# Editing a minibinder against a CREG-like beta-barrel protein

The starting design is an 86-residue helical minibinder that rests its first and fourth helices against a CREG-like beta-barrel domain-containing protein from Bradymonadales.

Target sequence: MVECEKESGELEELRSEARALLKEARTGVLATLGRAEGTPYASVVDVAGAPKGGDLLLLLSDLAEHTRNLRVDARASVVVADAQGEGEVLERGRASFQGRVESVRGEALEALREHYLRCHPQARGYVGFADFNLYVLRVDRVRFVAGFGRMGWIEGEVWHALTED

Starting design: SEEARVLAKAIARAREVMLAIAAEIGDSDPGARELRAAVLNSPDSEMREVARQGRRLLRQNRGRVRRSERLRELKAAFFHYYPVIM

Modelled complex:
């Protein structure tokens, strides 16, 4: 009884933190693998949490180095920090999302693009260019650093259960 | 080469965006007139310097950019291609 209530309260708090992170994410650092030797390459990108679930949306140009990398090796990581936190960067909550990037296609594209544009209105200036496509980072696992020193790996099945609607 | 093709495409897109920026700022601004002329008259080999000129024009017009949704959109587009050219 008491253990179930304690775990339920901790799970609900974690669920709340995960949902807030996804809702508020706007900018991150995208890590991709260089085409020649797989050398890590980091770039600043706009991000949006998907409207449902725990994946991330990216609007990327075909001409960008990170997109050219992703076409050869789809493995990627995105780190997002709490933009509204105060103090030094390492004192803030943050999450590193690991997974694979794929293009958004088919019936979902229109709705997800509109969601992205709600998060990033300035993207209306380039969303229509032929070299831009919408991508999703399918999250395999998350390294989460919450406030008050909480941290750990969250495996993909757990993450997606936390963020399901 | 692929690098040359990527650069040529980024330059072409950057030209389009810089012309739109100059048009949105308007001919009353001498910097906008100069940027439009530079974009139209410069070869691809000079586009790094023209892009720097575009960045300077946006900086000189921060107030107008802040007040104009369209200029914010064009600025966002510009800075997606700027690093590819540099």

Helix 1 runs from the target's Arg35 and Arg68, past Leu63, to the loop carrying Phe129 and Asp131. Helix 4 lies along the target helix bearing Gln122, Arg124, Gly125 and Tyr126, and also reaches that loop and nearby Phe132. All structures and binding changes here are computed by a model, and none is measured.

Each mutant is made from, and compared with, the best design so far. Edited residues belong to the binder, and the partners they touch belong to the target.

## Mutant 1

Q: Glu3 forms salt bridges with Arg35 and Arg68. Tyr81 touches Leu63, Phe129, Asp131 and Phe132, hydrogen bonding to Asp131. What follows from Glu3 to Arg with Tyr81 to Phe?

A: Predicted affinity decreases sharply. Arg3 finds no lasting partner, and Phe81 keeps the hydrophobic contacts but loses Asp131, while the binder's Glu16 gains contact with Phe129. Putting positive charge near arginines and removing a hydrogen-bonding hydroxyl could each be costly.

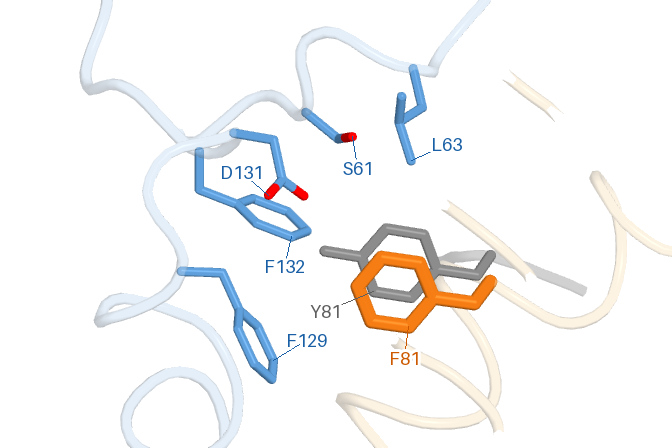
Tyr81 to Phe near Leu63, Phe129, Asp131 and Phe132, with the old side chain gray, the new one orange and target residues blue. Dashes in these pictures mark polar contacts in a single prediction; the text follows the consensus of the predictions, so the two can differ.

## Mutant 2

Q: Arg13 lies against Phe129 and pairs with Asp131, while Ala76 meets Gln122 and Tyr126. How do Arg13 to Glu and Ala76 to Gly fare together?

A: Predicted binding is reduced. Glu13 brings negative charge close to Asp131, and Gly76 only grazes Tyr126. The binder's Glu73 also loses Arg124, and its Tyr81 loses Phe132. Charge repulsion and the missing methyl group are both plausible causes.

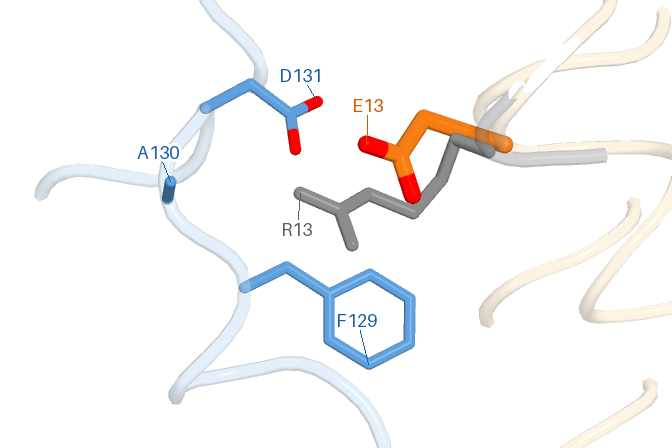
Arg13 to Glu, shown with Phe129 and Asp131.

## Mutant 3

Q: Glu73 rests against Gln122, Arg124 and Gly125. What does Glu73 to Gln do?

A: Predicted binding is essentially unchanged. Gln73 keeps the same partners, suggesting that the similar shape is enough and the negative charge is dispensable.

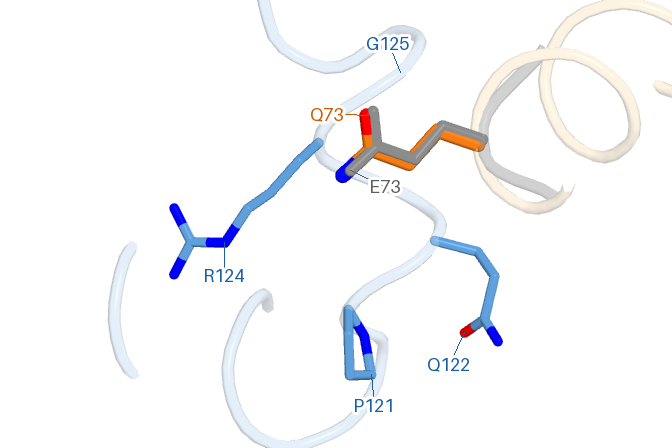
Glu73 to Gln beside Gln122, Arg124 and Gly125.

## Mutant 4

Q: Glu2 makes a salt bridge with Arg68, and Arg13 makes one with Asp131 while touching Phe129. What is the effect of Glu2 to Asn plus Arg13 to Lys?

A: The pair is predicted to be tolerated, with no gain. Asn2 hardly reaches Arg68, Lys13 retains only Phe129, and the binder's Tyr81 loses Phe132. Neither salt bridge seems essential, although opposing effects could be cancelling.

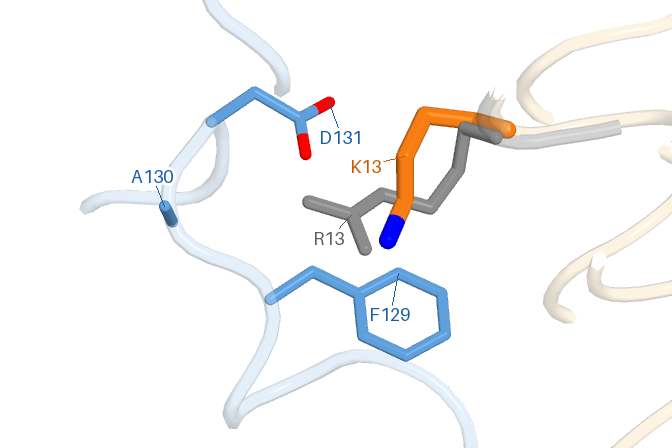
Arg13 to Lys, with Phe129 and Asp131 alongside.

## Mutant 5

Q: Arg13 contacts Phe129 and Asp131, and Glu73 contacts Gln122, Arg124 and Gly125. What happens with Arg13 to Lys and Glu73 to Gln?

A: Predicted affinity increases, and both edits carry forward into the new best design so far. Lys13 stays on Phe129 without the salt bridge, Gln73 keeps its neighbors, and the binder's Tyr81 loses Phe132. These contacts do not explain the gain. Gln73 alone made no difference, so Lys13 or the combination may be responsible.

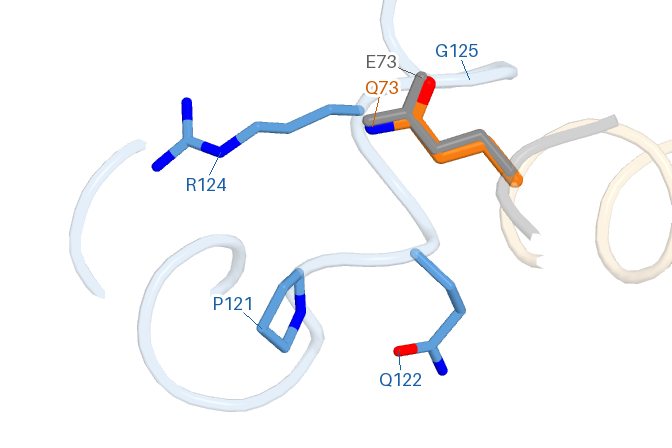
Glu73 to Gln, seen with Gln122, Arg124 and Gly125.

## Mutant 6

Q: Ala4, in helix 1, has no consistent contact with the target. How does Ala4 to Glu fare?

A: The predicted effect is neutral, and the edit is not kept. Glu4 also stays clear of the target, which probably leaves its charge little to act on.

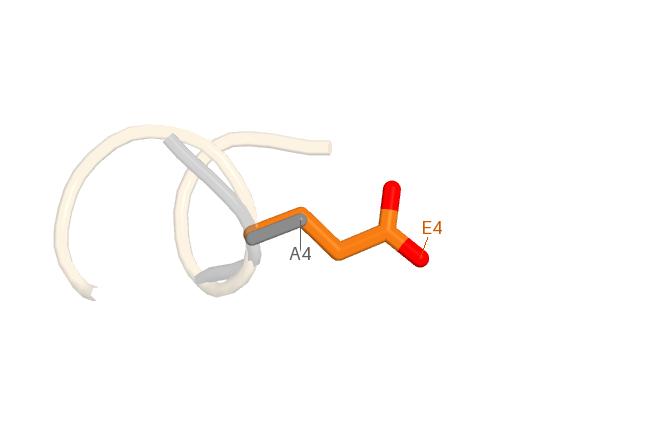
Ala4 to Glu, with no target residue near enough to draw.

## Mutant 7

Q: Glu2 pairs with Arg68, and Ala77 sits against Tyr126. What comes of Glu2 to Pro with Ala77 to Ser?

A: This mutant is expected to be a much weaker binder. Pro2 scarcely meets Arg68, Ser77 still touches Tyr126, and the binder's Val17 loses Phe129. Proline may alter the start of helix 1, or serine's hydroxyl may suit the aromatic surface poorly.

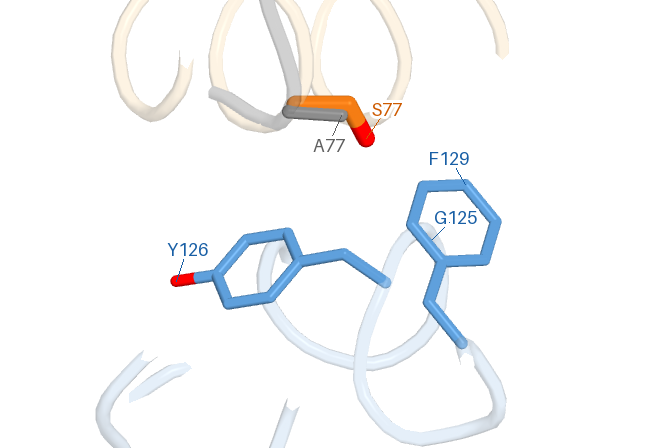
Ala77 to Ser near Gly125, Tyr126 and Phe129.

## Mutant 8

Q: Ala32, in helix 2, makes no regular target contact. What does Ala32 to Thr do?

A: Predicted affinity stays about level, so Ala32 remains. Thr32 is likewise away from the interface, and the fold apparently accommodates its branched side chain.

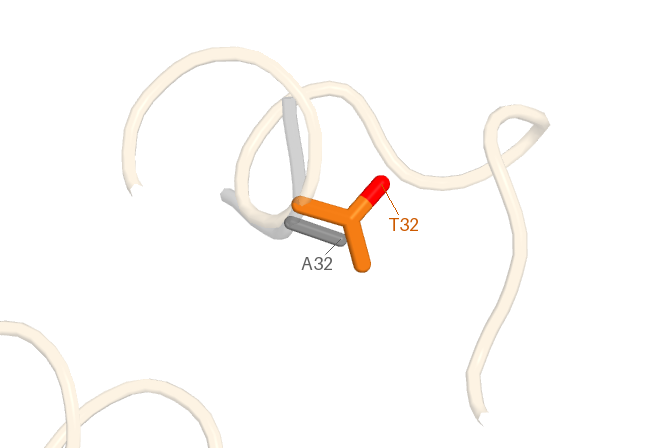
Ala32 to Thr, with no target residue in drawing range.

## Mutant 9

Q: His80 hydrogen bonds to Tyr126 and nestles against both it and Phe132. What is the result of His80 to Phe?

A: The edit is predicted to be severely damaging. Phe80 touches Ser61 and Phe132 but loses Tyr126, and the binder's Glu3 ends up near the like-charged Glu65 of the target. A ring without polar atoms cannot keep the hydrogen bond, which likely helps seat helix 4.

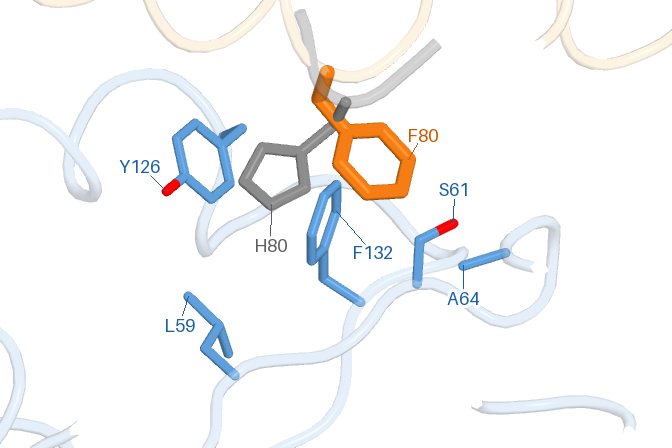
His80 to Phe among Ser61, Tyr126 and Phe132.

## Mutant 10

Q: Lys13 leans on Phe129, and Ala77 on Tyr126. How do Lys13 to Trp and Ala77 to Ile perform together?

A: The predicted effect is strongly negative. Trp13 retains Phe129, Ile77 spreads across Gly125, Tyr126 and Phe129, and the binder's Val84 picks up Leu63. However, helix 1 loses the Glu2 salt bridge and Val6 contact with Arg68, along with Val17's hold on Phe129. Extra bulk at either site may shift the binder.

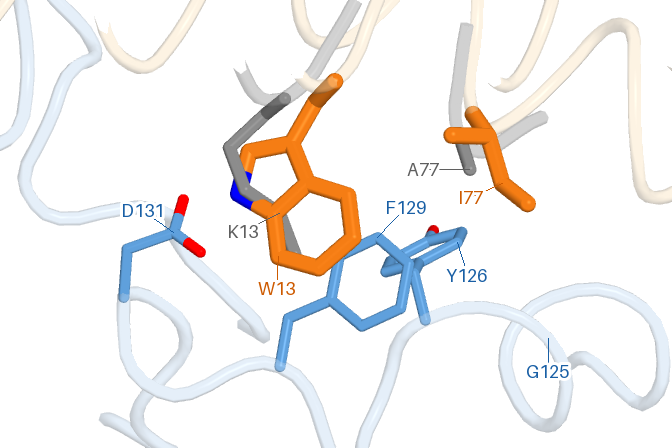
Ala77 to Ile and Lys13 to Trp, with Gly125, Tyr126, Phe129 and Asp131.

## Mutant 11

Q: Glu2 forms a salt bridge with Arg68, while Glu69 in helix 4 has no persistent target partner. What about Glu2 to Thr with Glu69 to Leu?

A: Predicted affinity decreases. Thr2 only brushes Arg68, and Leu69 remains off the target. The lost salt bridge may contribute, but Asn2 gave it up in a tolerated mutant, so Leu69 could also be responsible.

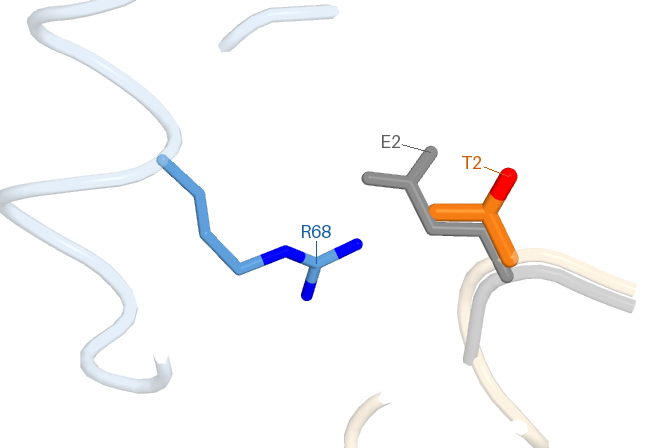
Glu2 to Thr next to Arg68.

## Mutant 12

Q: Lys13 lies along Phe129. What happens with Lys13 to Leu?

A: Predicted binding is greatly reduced. Leu13 makes only glancing contact with Leu63, Phe129 and Asp131. The site probably prefers a long, flexible chain that can cover the ring and carry positive charge near the aspartate, as lysine and arginine can.

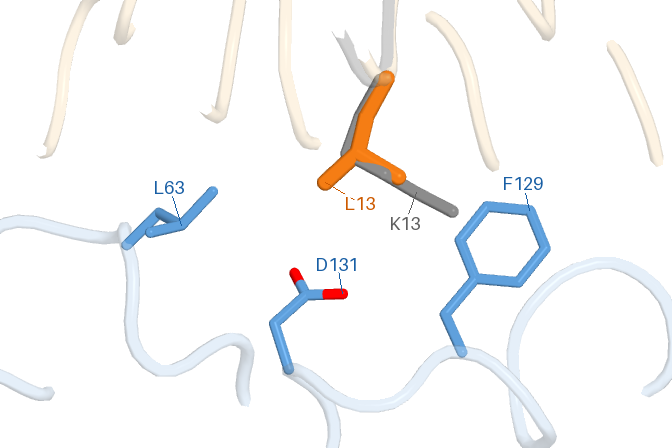
Lys13 to Leu near Leu63, Phe129 and Asp131.

## Mutant 13

Q: Ala76 sits against Gln122 and Tyr126. How does Ala76 to Phe fare?

A: A weaker binder is expected. Phe76 touches the same residues, while the binder's Gln73 loses Arg124. The large ring may hold helix 4 away from the target helix.

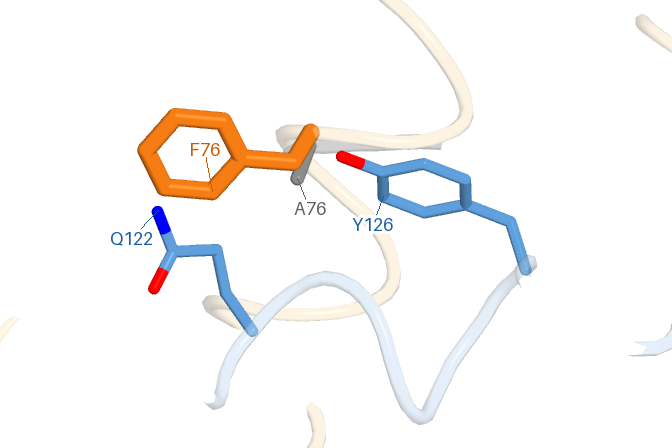
Ala76 to Phe beside Gln122 and Tyr126.

## Mutant 14

Q: Lys9 rests on Leu63. What does Lys9 to Tyr do?

A: The predicted effect is negative. Tyr9 keeps Leu63 and hydrogen bonds to Asp131's backbone and side chain. Yet Glu2 and Val6 lose their links to Arg68, and Glu3 loses its salt bridge with Arg35. The new bonds seem to come at the price of dislodging the start of helix 1.

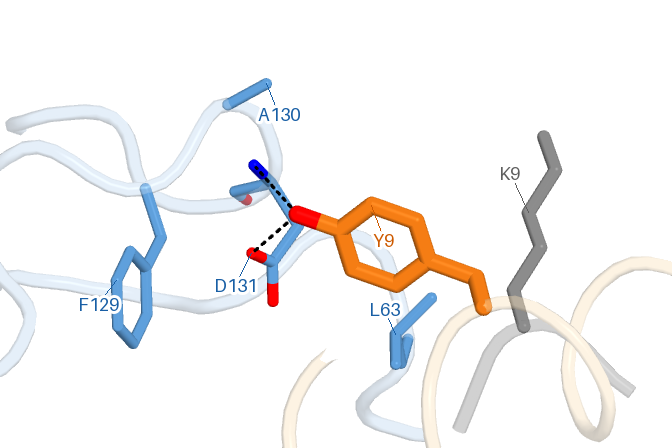
Lys9 to Tyr, shown with Leu63, Phe129 and Asp131.

## Mutant 15

Q: Ala76 is in contact with Gln122 and Tyr126. What follows from Ala76 to Leu?

A: Predicted affinity decreases, although Leu76 keeps both partners. Taken with the phenylalanine result, this suggests a tight space that suits a methyl group better than a large hydrophobic side chain.

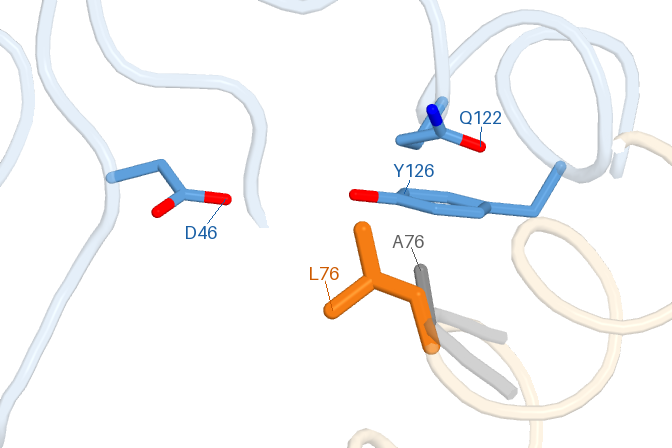
Ala76 to Leu with Asp46, Gln122 and Tyr126.

## Mutant 16

Q: His80 touches Tyr126 and Phe132 and hydrogen bonds to Tyr126. What is the effect of His80 to Gln?

A: Predicted binding is improved, and Gln80 joins the best design so far. It preserves both contacts and the hydrogen bond that phenylalanine lost. The partners alone do not explain the gain, but a flexible amide may make that bond with better geometry.

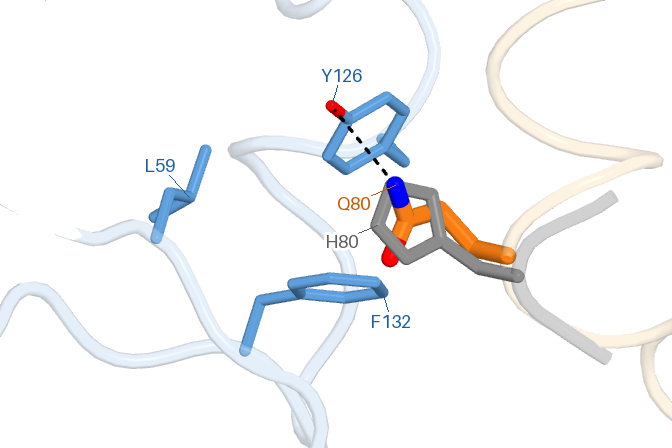
His80 to Gln near Leu59, Tyr126 and Phe132.

## Mutant 17

Q: Ala37 in helix 2 has no stable target contact, and Gln73 meets Gln122, Arg124 and Gly125. What comes of Ala37 to Glu with Gln73 to Glu?

A: Predicted binding is about unchanged, and neither edit is kept. Glu37 stays off the target, while Glu73 holds Gln122 and Gly125 but loses Arg124. Position 73 again appears to accept either an acid or an amide.

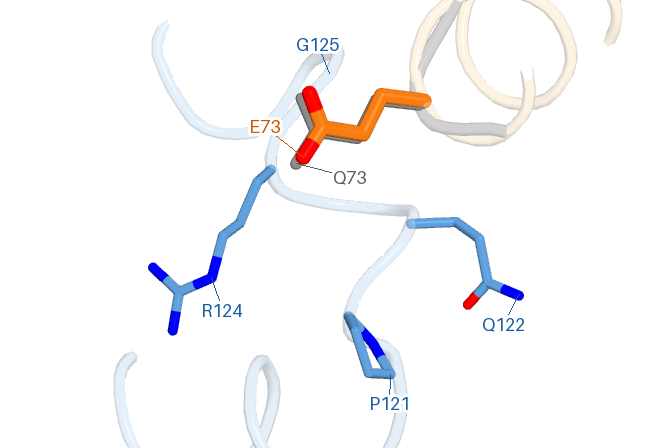
Gln73 to Glu beside Gln122, Arg124 and Gly125.

## The final design

Mutant 16 is the best overall, carrying Arg13 to Lys, Glu73 to Gln and His80 to Gln. It is expected to be a much stronger binder than the starting design, and its interface is modelled with confidence. In that model, Tyr81 again touches Phe132, and Glu2 contacts Arg68 without a salt bridge.

Final design: SEEARVLAKAIAKAREVMLAIAAEIGDSDPGARELRAAVLNSPDSEMREVARQGRRLLRQNRGRVRRSERLRQLKAAFFQYYPVIM

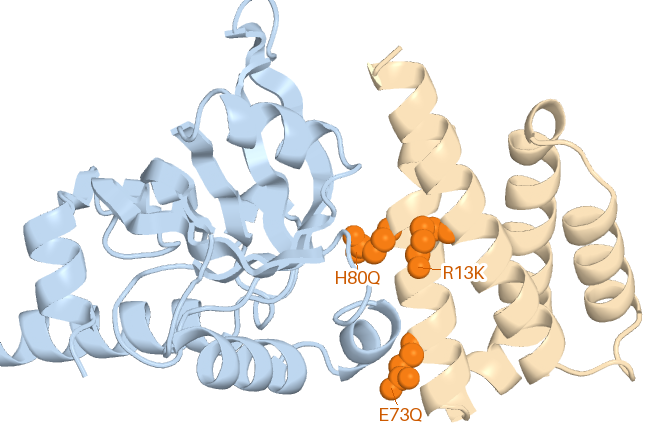
The whole final complex, with the target pale blue, the binder pale orange and the side chains that differ from the start as orange spheres.

## What this target wants

On helix 4, the predictions favor a polar side chain at position 80 that hydrogen bonds to the target's Tyr126, with glutamine ahead of histidine and phenylalanine far behind. Alanine suits position 76, where the target helix seems to leave little room, and position 73 accepts glutamine or glutamate. Ala77 and Tyr81, which bonds to the target's Asp131, look worth keeping, though each was changed only alongside another edit.

On helix 1, the predictions favor a long, positive side chain at position 13 over the target's Phe129, with lysine in the best design. They also favor designs that keep Glu3 paired with the target's Arg35 and Arg68, Val6 and Lys9 on its Leu63, and Val17 on its Phe129, although the valines were never edited.

The predictions argue against bulk at position 76, leucine at 13 and tyrosine at 9, and more tentatively against charges that match nearby target charges. New contacts appear to be a poor trade when they loosen the start of helix 1, and edits away from the interface bring no predicted gain.